# Mutating a nanobody against ParE

The target is the plasmid stabilization system protein ParE from Parabacteroides: MNNGYNIEWSDQATLDFEEIVQFLFNIWGETIVRKFVRSVDNELIRISTFPYAFPASSLKTGIRRCVLSKFNTIYYQVKDQTIYIVTIHDNRSNPELLKKKL

The starting nanobody, numbered sequentially rather than by an antibody scheme: QVQLVESGGGLVQPGGSLRLSCAASRSLSSYSYAGWYRQAPGKERESVASHVGLSFTSYADSVKGRFTISRDNAKNTVYLQMNSLKPEDTAVYYCTTIDMLSREDSWGQGTQVTVSS

Computed backbone of the complex, before any changes:
Amino acid sequence: MNNGYNIEWSDQATLDFEEIVQFLFNIWGETIVRKFVRSVDNELIRISTFPYAFPASSLKTGIRRCVLSKFNTIYYQVKDQTIYIVTIHDNRSNPELLKKKL
Amino acid sequence: QVQLVESGGGLVQPGGSLRLSCAASRSLSSYSYAGWYRQAPGKERESVASHVGLSFTSYADSVKGRFTISRDNAKNTVYLQMNSLKPEDTAVYYCTTIDMLSREDSWGQGTQVTVSS
């Protein structure tokens, strides 16, 4: 059951999600996209249930990270009763891009 | 689990239009997936249209330019506007979504669309 945490998506995270979805549709089709969305949903449930169980990111105080797959990591913040999704990062991209998004 | 109820199907002449509705029993996440599938007798169920996140949409090649998927989050409803219908669009149309509270996809019962003279 919900632990009272709301989930909010930053503009950056929304763009990241749609960019990943566009990429997956173009390369792999809908079946893979559905698996990706389900994976995101599952991890958001885990984050909302155990918001402090995932490692803190060393890149910025207050940011935690949840590895979604070998290709993507969810970076989020816990603010009062809100899980704020900061970015869904492509693990293969330039790490300087990650620093800019946090 | 979220319950999905499709409506708006029926019998229509070639070239006609229908708008299918899919009402969800509770609020759907704005980042989530919603889709329309169809299944004709003796054929496998196939994807028709997908809506993911706030604005991403995708369509089967056979319906591009004729069908439009949309969402009204205030009404917890997903729509499929079907224009320029052809006999090959005849099928049972199913709505589906992924819900944060469920690990399995939710599916509606389906609504019949028949395109015939």
């Amino acid at each position: 059951m919900n632990n009272g945490y709301n989930i909010e998506w930053s503009d950056q995270a929304t763009l990241d999600f749609e960019e990943i979805v566009q990429f997956l549709f173009n390369i792999w089709g809908e079946t893979i996209v559905r698996k990706f969305v389900r994976s995101v949903d599952n991890e958001l449930i885990r984050i909302s249930t155990f918001p402090y169980a995932f490692p803190a990111s060393s890149l910025k105080t207050g940011i935690r990270r949840c590895v979604l797959s070998k290709f993507n990591t969810i970076y989020y913040q816990v603010k009062d009763q809100t899980i704020y999704i900061v970015t869904i990062h492509d693990n293969r991209s330039n790490p300087e891009l990650l620093k800019k998004k946090l | 689990q979220v319950q999905l109820v499709e409506s708006g199907g029926g019998l229509v002449q070639p070239g006609g239009s229908l708008r299918l509705s899919c009402a969800a029993s509770r609020s759907l996440s704005s980042y989530s997936y919603a889709g329309w599938y169809r299944q004709a007798p003796g054929k496998e169920r196939e994807s028709v249209a997908s809506h993911v996140g706030l604005s991403f949409t995708s369509y089967a090649d056979s319906v591009k330019g004729r069908f439009t998927i949309s969402r009204d989050n205030a009404k917890n409803t997903v729509y499929l506007q079907m224009n320029s219908l052809k006999p090959e669009d005849t099928a049972v149309y199913y709505c589906t979504t992924i819900d944060m509270l469920s690990r399995e996809d939710s599916w509606g019962q389906g609504t019949q669309v028949t395109v015939s003279s």

Every structure and outcome here is computed, and none comes from a binding measurement.

## CDR3 and the target's arginines

Round 1 mutates Ile98 to Arg in CDR3, and predicted affinity decreases sharply. Ile98 lies against ParE's Arg34, Val37 and Arg38, whereas the mutant cannot be placed reliably. A positive charge probably fits badly between those arginines. The starting design remains the incumbent, and each round builds on it until a variant does better.

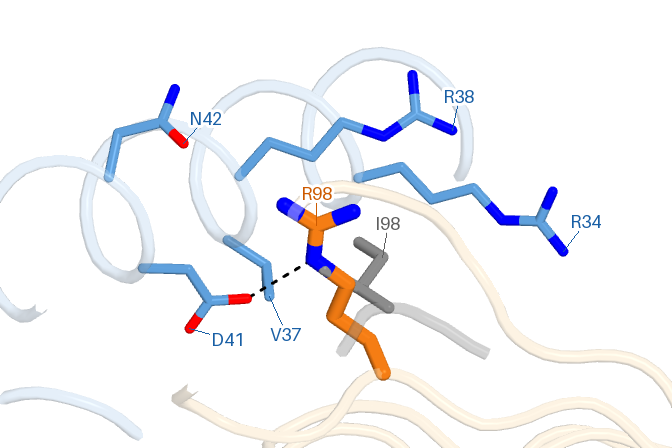
Ile98 to Arg near target Arg34, Val37 and Arg38, with the old side chain gray, the new one orange and target residues blue. In every panel, a dashed line is a polar contact in that particular model; only those that persist from model to model count as bonds in the text.

Round 2, Asp105 to Ser in the same loop, is predicted to be strongly deleterious. Asp105 forms salt bridges with target Arg34 and Arg38. Serine has no charge to offer them, which may be why the binding mode becomes uncertain.

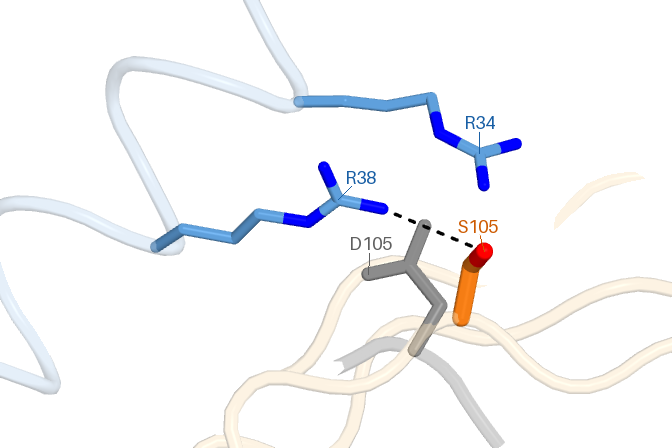
Asp105 to Ser, with target Arg34 and Arg38.

## CDR1 and CDR2 along the helices

In round 3, CDR1's Tyr33 goes to Glu and the modelled interface deteriorates badly. The tyrosine hydrogen bonds to target Glu30 and Arg34 while resting against both and Val37. Glutamate gives no dependable complex, plausibly because it removes the ring and brings a like charge toward Glu30.

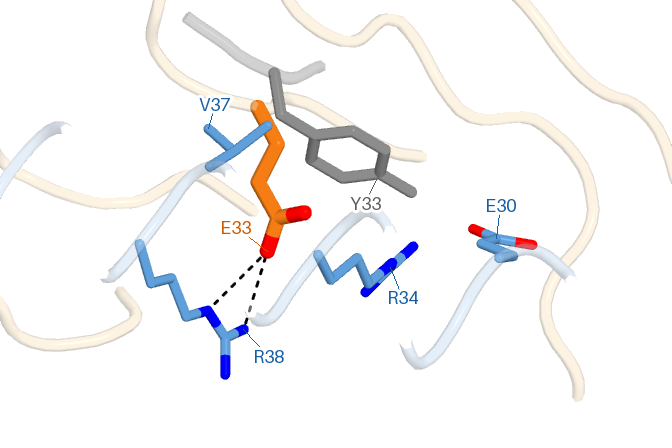
Tyr33 to Glu beside target Glu30, Arg34 and Val37.

Round 4 pairs Tyr33 to Asp with Val52 to Lys in CDR2, for a large decrease in predicted affinity. Val52 normally meets ParE's hydrophobic Phe17 and Val21. Both mutations put charges where burying them is likely to be costly, and no clear docking emerges.

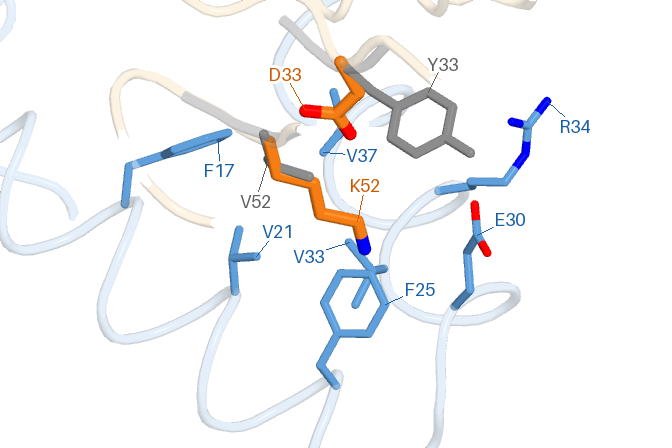
Val52 to Lys and Tyr33 to Asp, overlaid on the incumbent's pose, with target Phe17, Val21 and Glu30.

Round 5 combines Tyr31 to Asp, Ser50 to Arg, Leu54 to Asp and Arg103 to Gln across the three loops. The modelled interface deteriorates severely. In the incumbent, Tyr31 leans on target Trp9 and Phe17, Ser50 hydrogen bonds to Glu30, Leu54 covers Thr14, and Arg103 only grazes Arg38 and Asn42. Losing nonpolar surface could matter, but the variant's position is too uncertain to single out a cause.

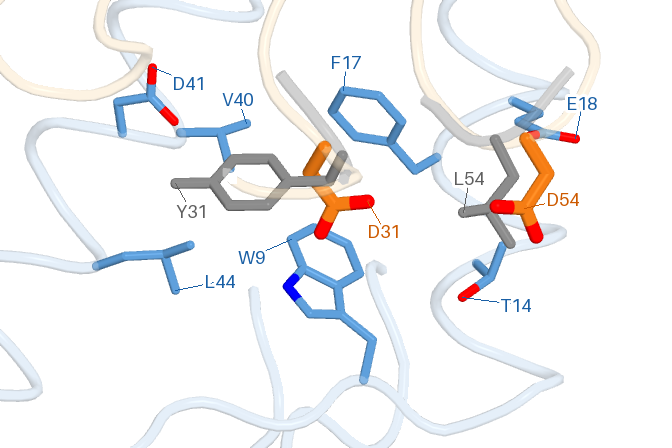
Tyr31 to Asp and Leu54 to Asp, overlaid on the incumbent's pose, with target Trp9, Thr14 and Phe17.

Round 6 tries Tyr33 to Leu, Ser50 to Thr, Val52 to Ser and Ile98 to Val, and predicted affinity decreases. Leucine cannot reproduce the tyrosine's hydrogen bonds, serine is a poor partner for target Phe17 and Val21, and valine has less reach toward Val37. A looser fit is only an inference, since the mutant's contacts are unresolved.

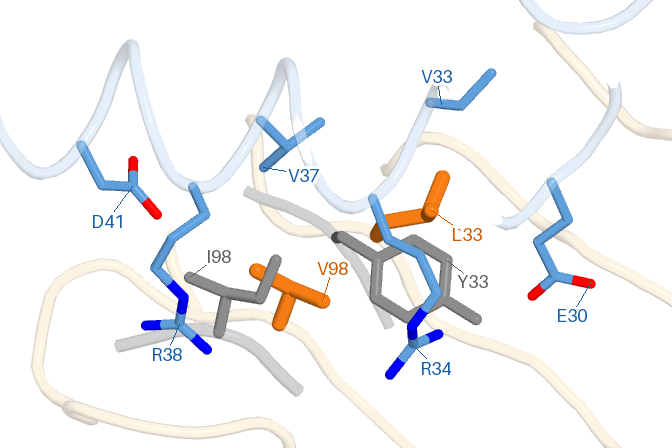
Ile98 to Val and Tyr33 to Leu near target Glu30, Arg34 and Val37.

Tyr33 to Glu returns in round 7 with Ser58 to Gly in CDR2, a pair predicted to be highly deleterious. Ser58 sits against target Phe25 in the incumbent, while the variant has no trustworthy placement. Glu33 was very damaging alone, so this says little about the glycine.

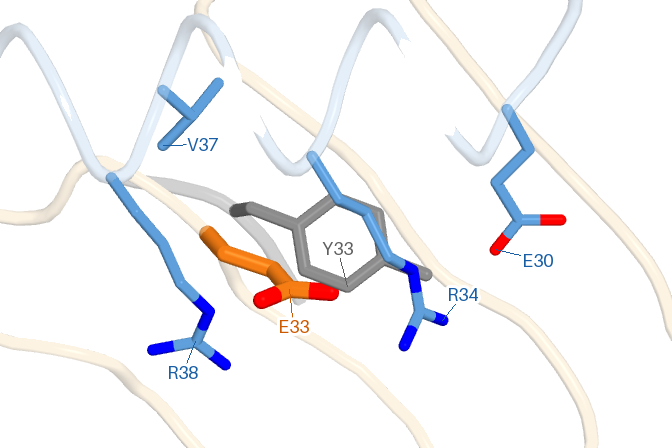
Tyr33 to Glu, with target Glu30, Arg34, Val37 and Arg38.

Round 8 makes Tyr31 to Ile, Ser32 to Leu, Gly53 to Asp and Leu101 to Ala, and predicted affinity decreases steeply. Of the original residues, only Tyr31 makes substantial contact, with target Trp9 and Phe17. Ser32 brushes Asp41, Gly53 skims Phe17 and Glu18, and Leu101 has no lasting partner. The lost ring or an acid near Glu18 could explain why no convincing complex forms.

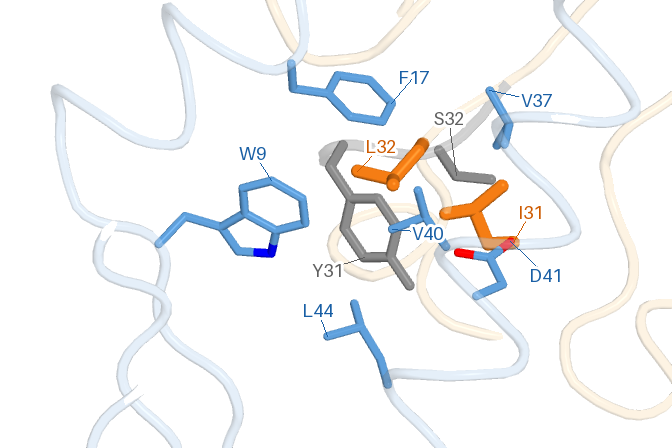
Tyr31 to Ile and Ser32 to Leu, overlaid on the incumbent's pose, with target Trp9, Phe17 and Asp41.

With Tyr33 to Ile, Leu54 to Ile, Ser58 to Arg and Asp99 to Pro in round 9, the modelled interface deteriorates. Ile54 keeps the contacts with target Thr14 and Glu18, Arg58 still meets Phe25, and CDR3's Pro99 stays marginal to Asp41. Ile33 nestles against target Val33, Arg34 and Val37 but loses the hydrogen bonds to Glu30 and Arg34. That suggests, without isolating it, that hydrophobic contact alone is insufficient here.

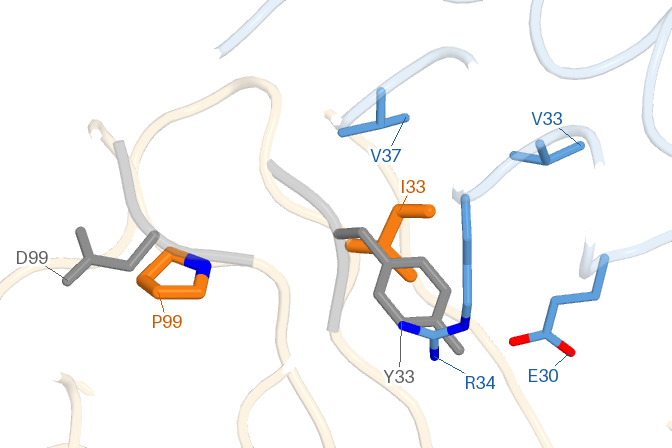
Tyr33 to Ile and Asp99 to Pro, with target Glu30, Val33, Arg34 and Val37.

Round 10 brings Tyr31 to Gln, Ser32 to Gly, Tyr33 to Trp and Ser50 to Asp, which together are predicted to be deleterious. Tryptophan is aromatic but lacks tyrosine's hydroxyl, and Asp50 puts an acid where serine bonded to target Glu30. Either might hurt, as might losing Tyr31's ring, but the new geometry is unreliable.

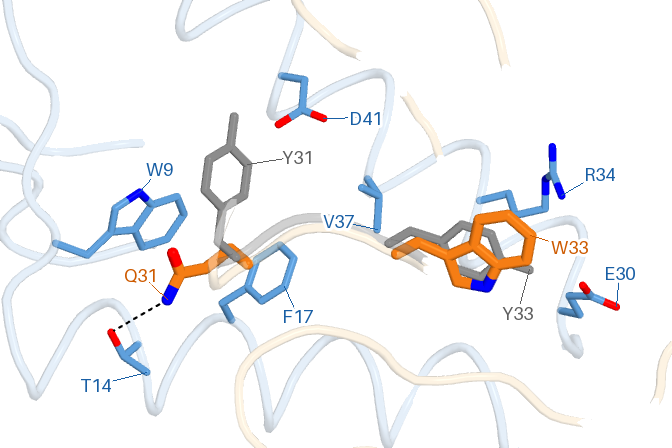
Tyr31 to Gln and Tyr33 to Trp near target Trp9, Phe17, Glu30 and Arg34.

Round 11 couples Tyr31 to Ile with Asp105 to Glu, and predicted affinity decreases greatly. The variant finds no well-defined orientation. Glutamate keeps the charge, but its extra length may misalign the salt bridges to target Arg34 and Arg38. Removing the ring from target Trp9 and Phe17 is another possible cause.

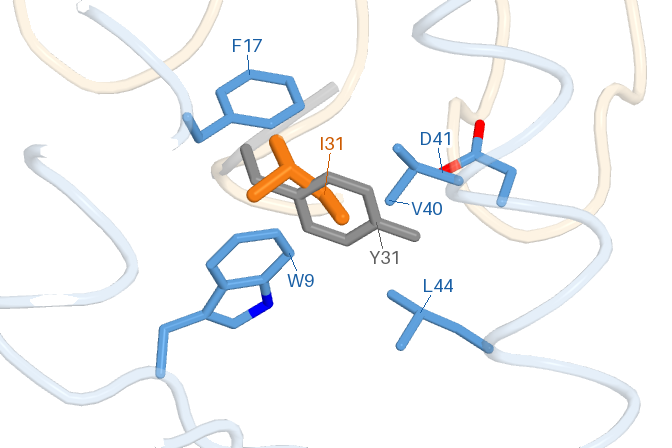
Tyr31 to Ile, overlaid on the incumbent's pose, with target Trp9 and Phe17.

In round 12, Tyr33 to Pro and Ser58 to Asp make the modelled interface deteriorate drastically. Proline cannot supply the hydrogen bonds to target Glu30 and Arg34 and may distort the backbone, while aspartate puts a charge by Phe25. How this variant would sit is unclear, and the starting design is still the incumbent.

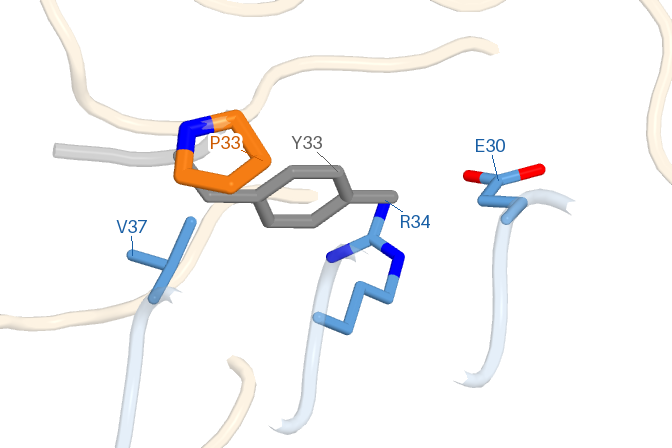
Tyr33 to Pro beside target Glu30, Arg34 and Val37.

## Around target Asp41 and Ile45

Round 13 changes Ser32 to Arg in CDR1, and predicted affinity increases. Serine scarcely reached target Asp41, but arginine forms a salt bridge with it and lies against Trp9 and Phe17. A long chain with a positive tip seems well suited to aromatics beside an acid. Meanwhile, the binder's Tyr31 gives up those aromatic contacts, and its Arg103 gains a hydrogen bond to target Asn42. This variant becomes the incumbent.

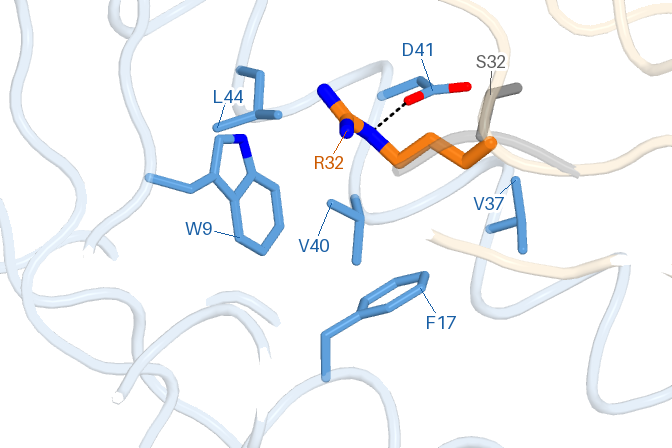
Ser32 to Arg, with target Trp9, Phe17 and Asp41.

Round 14 adds Tyr31 to Ile, Ser58 to Gly, Met100 to Leu and Glu104 to Arg, a set predicted to be beneficial. In CDR3, Leu100 keeps methionine's contact with target Asp41 and also reaches the hydrophobic Ile45, a plausible but unisolated source of the gain. Gly58 largely lets go of target Phe25, and binder positions 31 and 104 have no stable contact before or after. The binder's Ser47 now touches Glu30 without a hydrogen bond, and its Arg103 leaves Asn42.

Ile31, also present in rounds 8 and 11, may be tolerated now because Arg32 has taken over the aromatic patch. All four mutations carry forward.

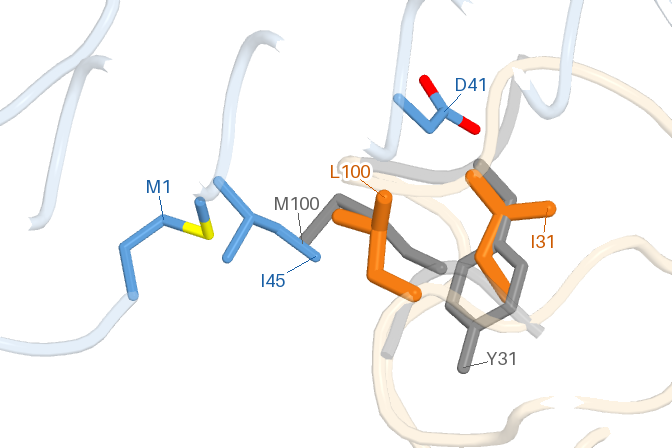
Met100 to Leu and Tyr31 to Ile, with target Asp41 and Ile45.

Round 15 mutates Leu101 to Gly and Arg103 to Gly in CDR3, and the modelled interface improves. Neither old residue held a steady contact. Now Gly103 makes a backbone hydrogen bond to target Arg38, and Gly101 just reaches Ile45. Added flexibility may let the loop settle closer, and dropping a positive charge near Arg38 could help too. Both glycines join the incumbent.

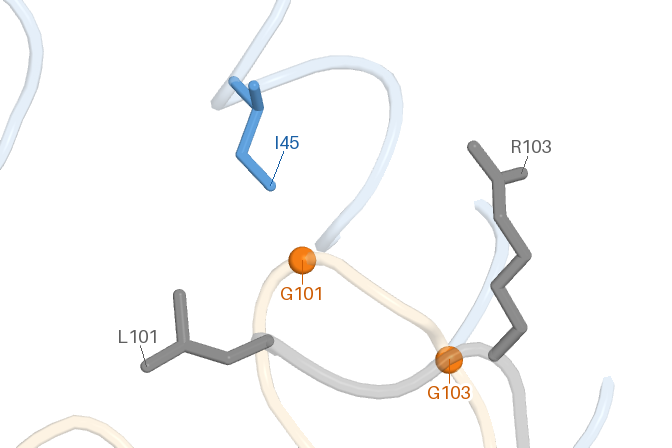
Arg103 to Gly and Leu101 to Gly, with the old binder overlaid on the new pose and target Ile45 shown.

## CDR2 and target Phe25

Round 16 reverts Gly58 to Ser, and predicted affinity decreases. Serine regains its contact with target Phe25, and the binder's Ser47 and Ser50 recover hydrogen bonds to Glu30. These contacts look favorable and do not explain the result. Gly58 stays.

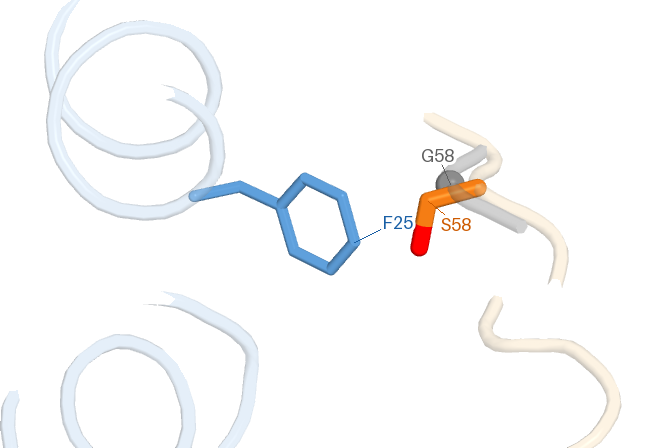
Gly58 to Ser beside target Phe25.

## What ParE wants from a binder

The best design is the one from round 15, predicted to be far better than the start and confidently placed on ParE: QVQLVESGGGLVQPGGSLRLSCAASRSLSSIRYAGWYRQAPGKERESVASHVGLSFTGYADSVKGRFTISRDNAKNTVYLQMNSLKPEDTAVYYCTTIDLGSGRDSWGQGTQVTVSS

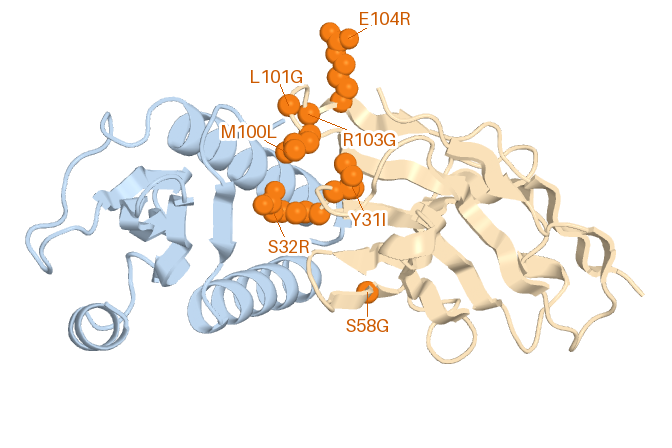
The final complex, with ParE pale blue, the nanobody pale orange and side chains that differ from the start as orange spheres.

The predictions favor a core of Tyr33, hydrogen bonding to target Glu30 and Arg34, hydrophobic Ile98 over Val37, and acidic Asp105 paired with Arg34 and Arg38. The nanobody's framework Tyr37 also bonds to Glu30. In CDR2, nonpolar Val52, Leu54 and Phe56 cover target Thr14, Phe17, Val21 and Phe25, while Ser55 bonds to Glu18, though none of these was tested alone.

The clearest addition is Arg32, which spans target Phe17 and Asp41. Leu100 against target Ile45 and glycines at binder positions 101 and 103 are favored within combinations, and glycine is preferred to serine at 58 in the final design.

The predictions argue against a positive charge at binder position 98, losing the acid at 105, and replacing Tyr33, especially with an acid. Every predicted gain left those core residues intact and changed positions around them.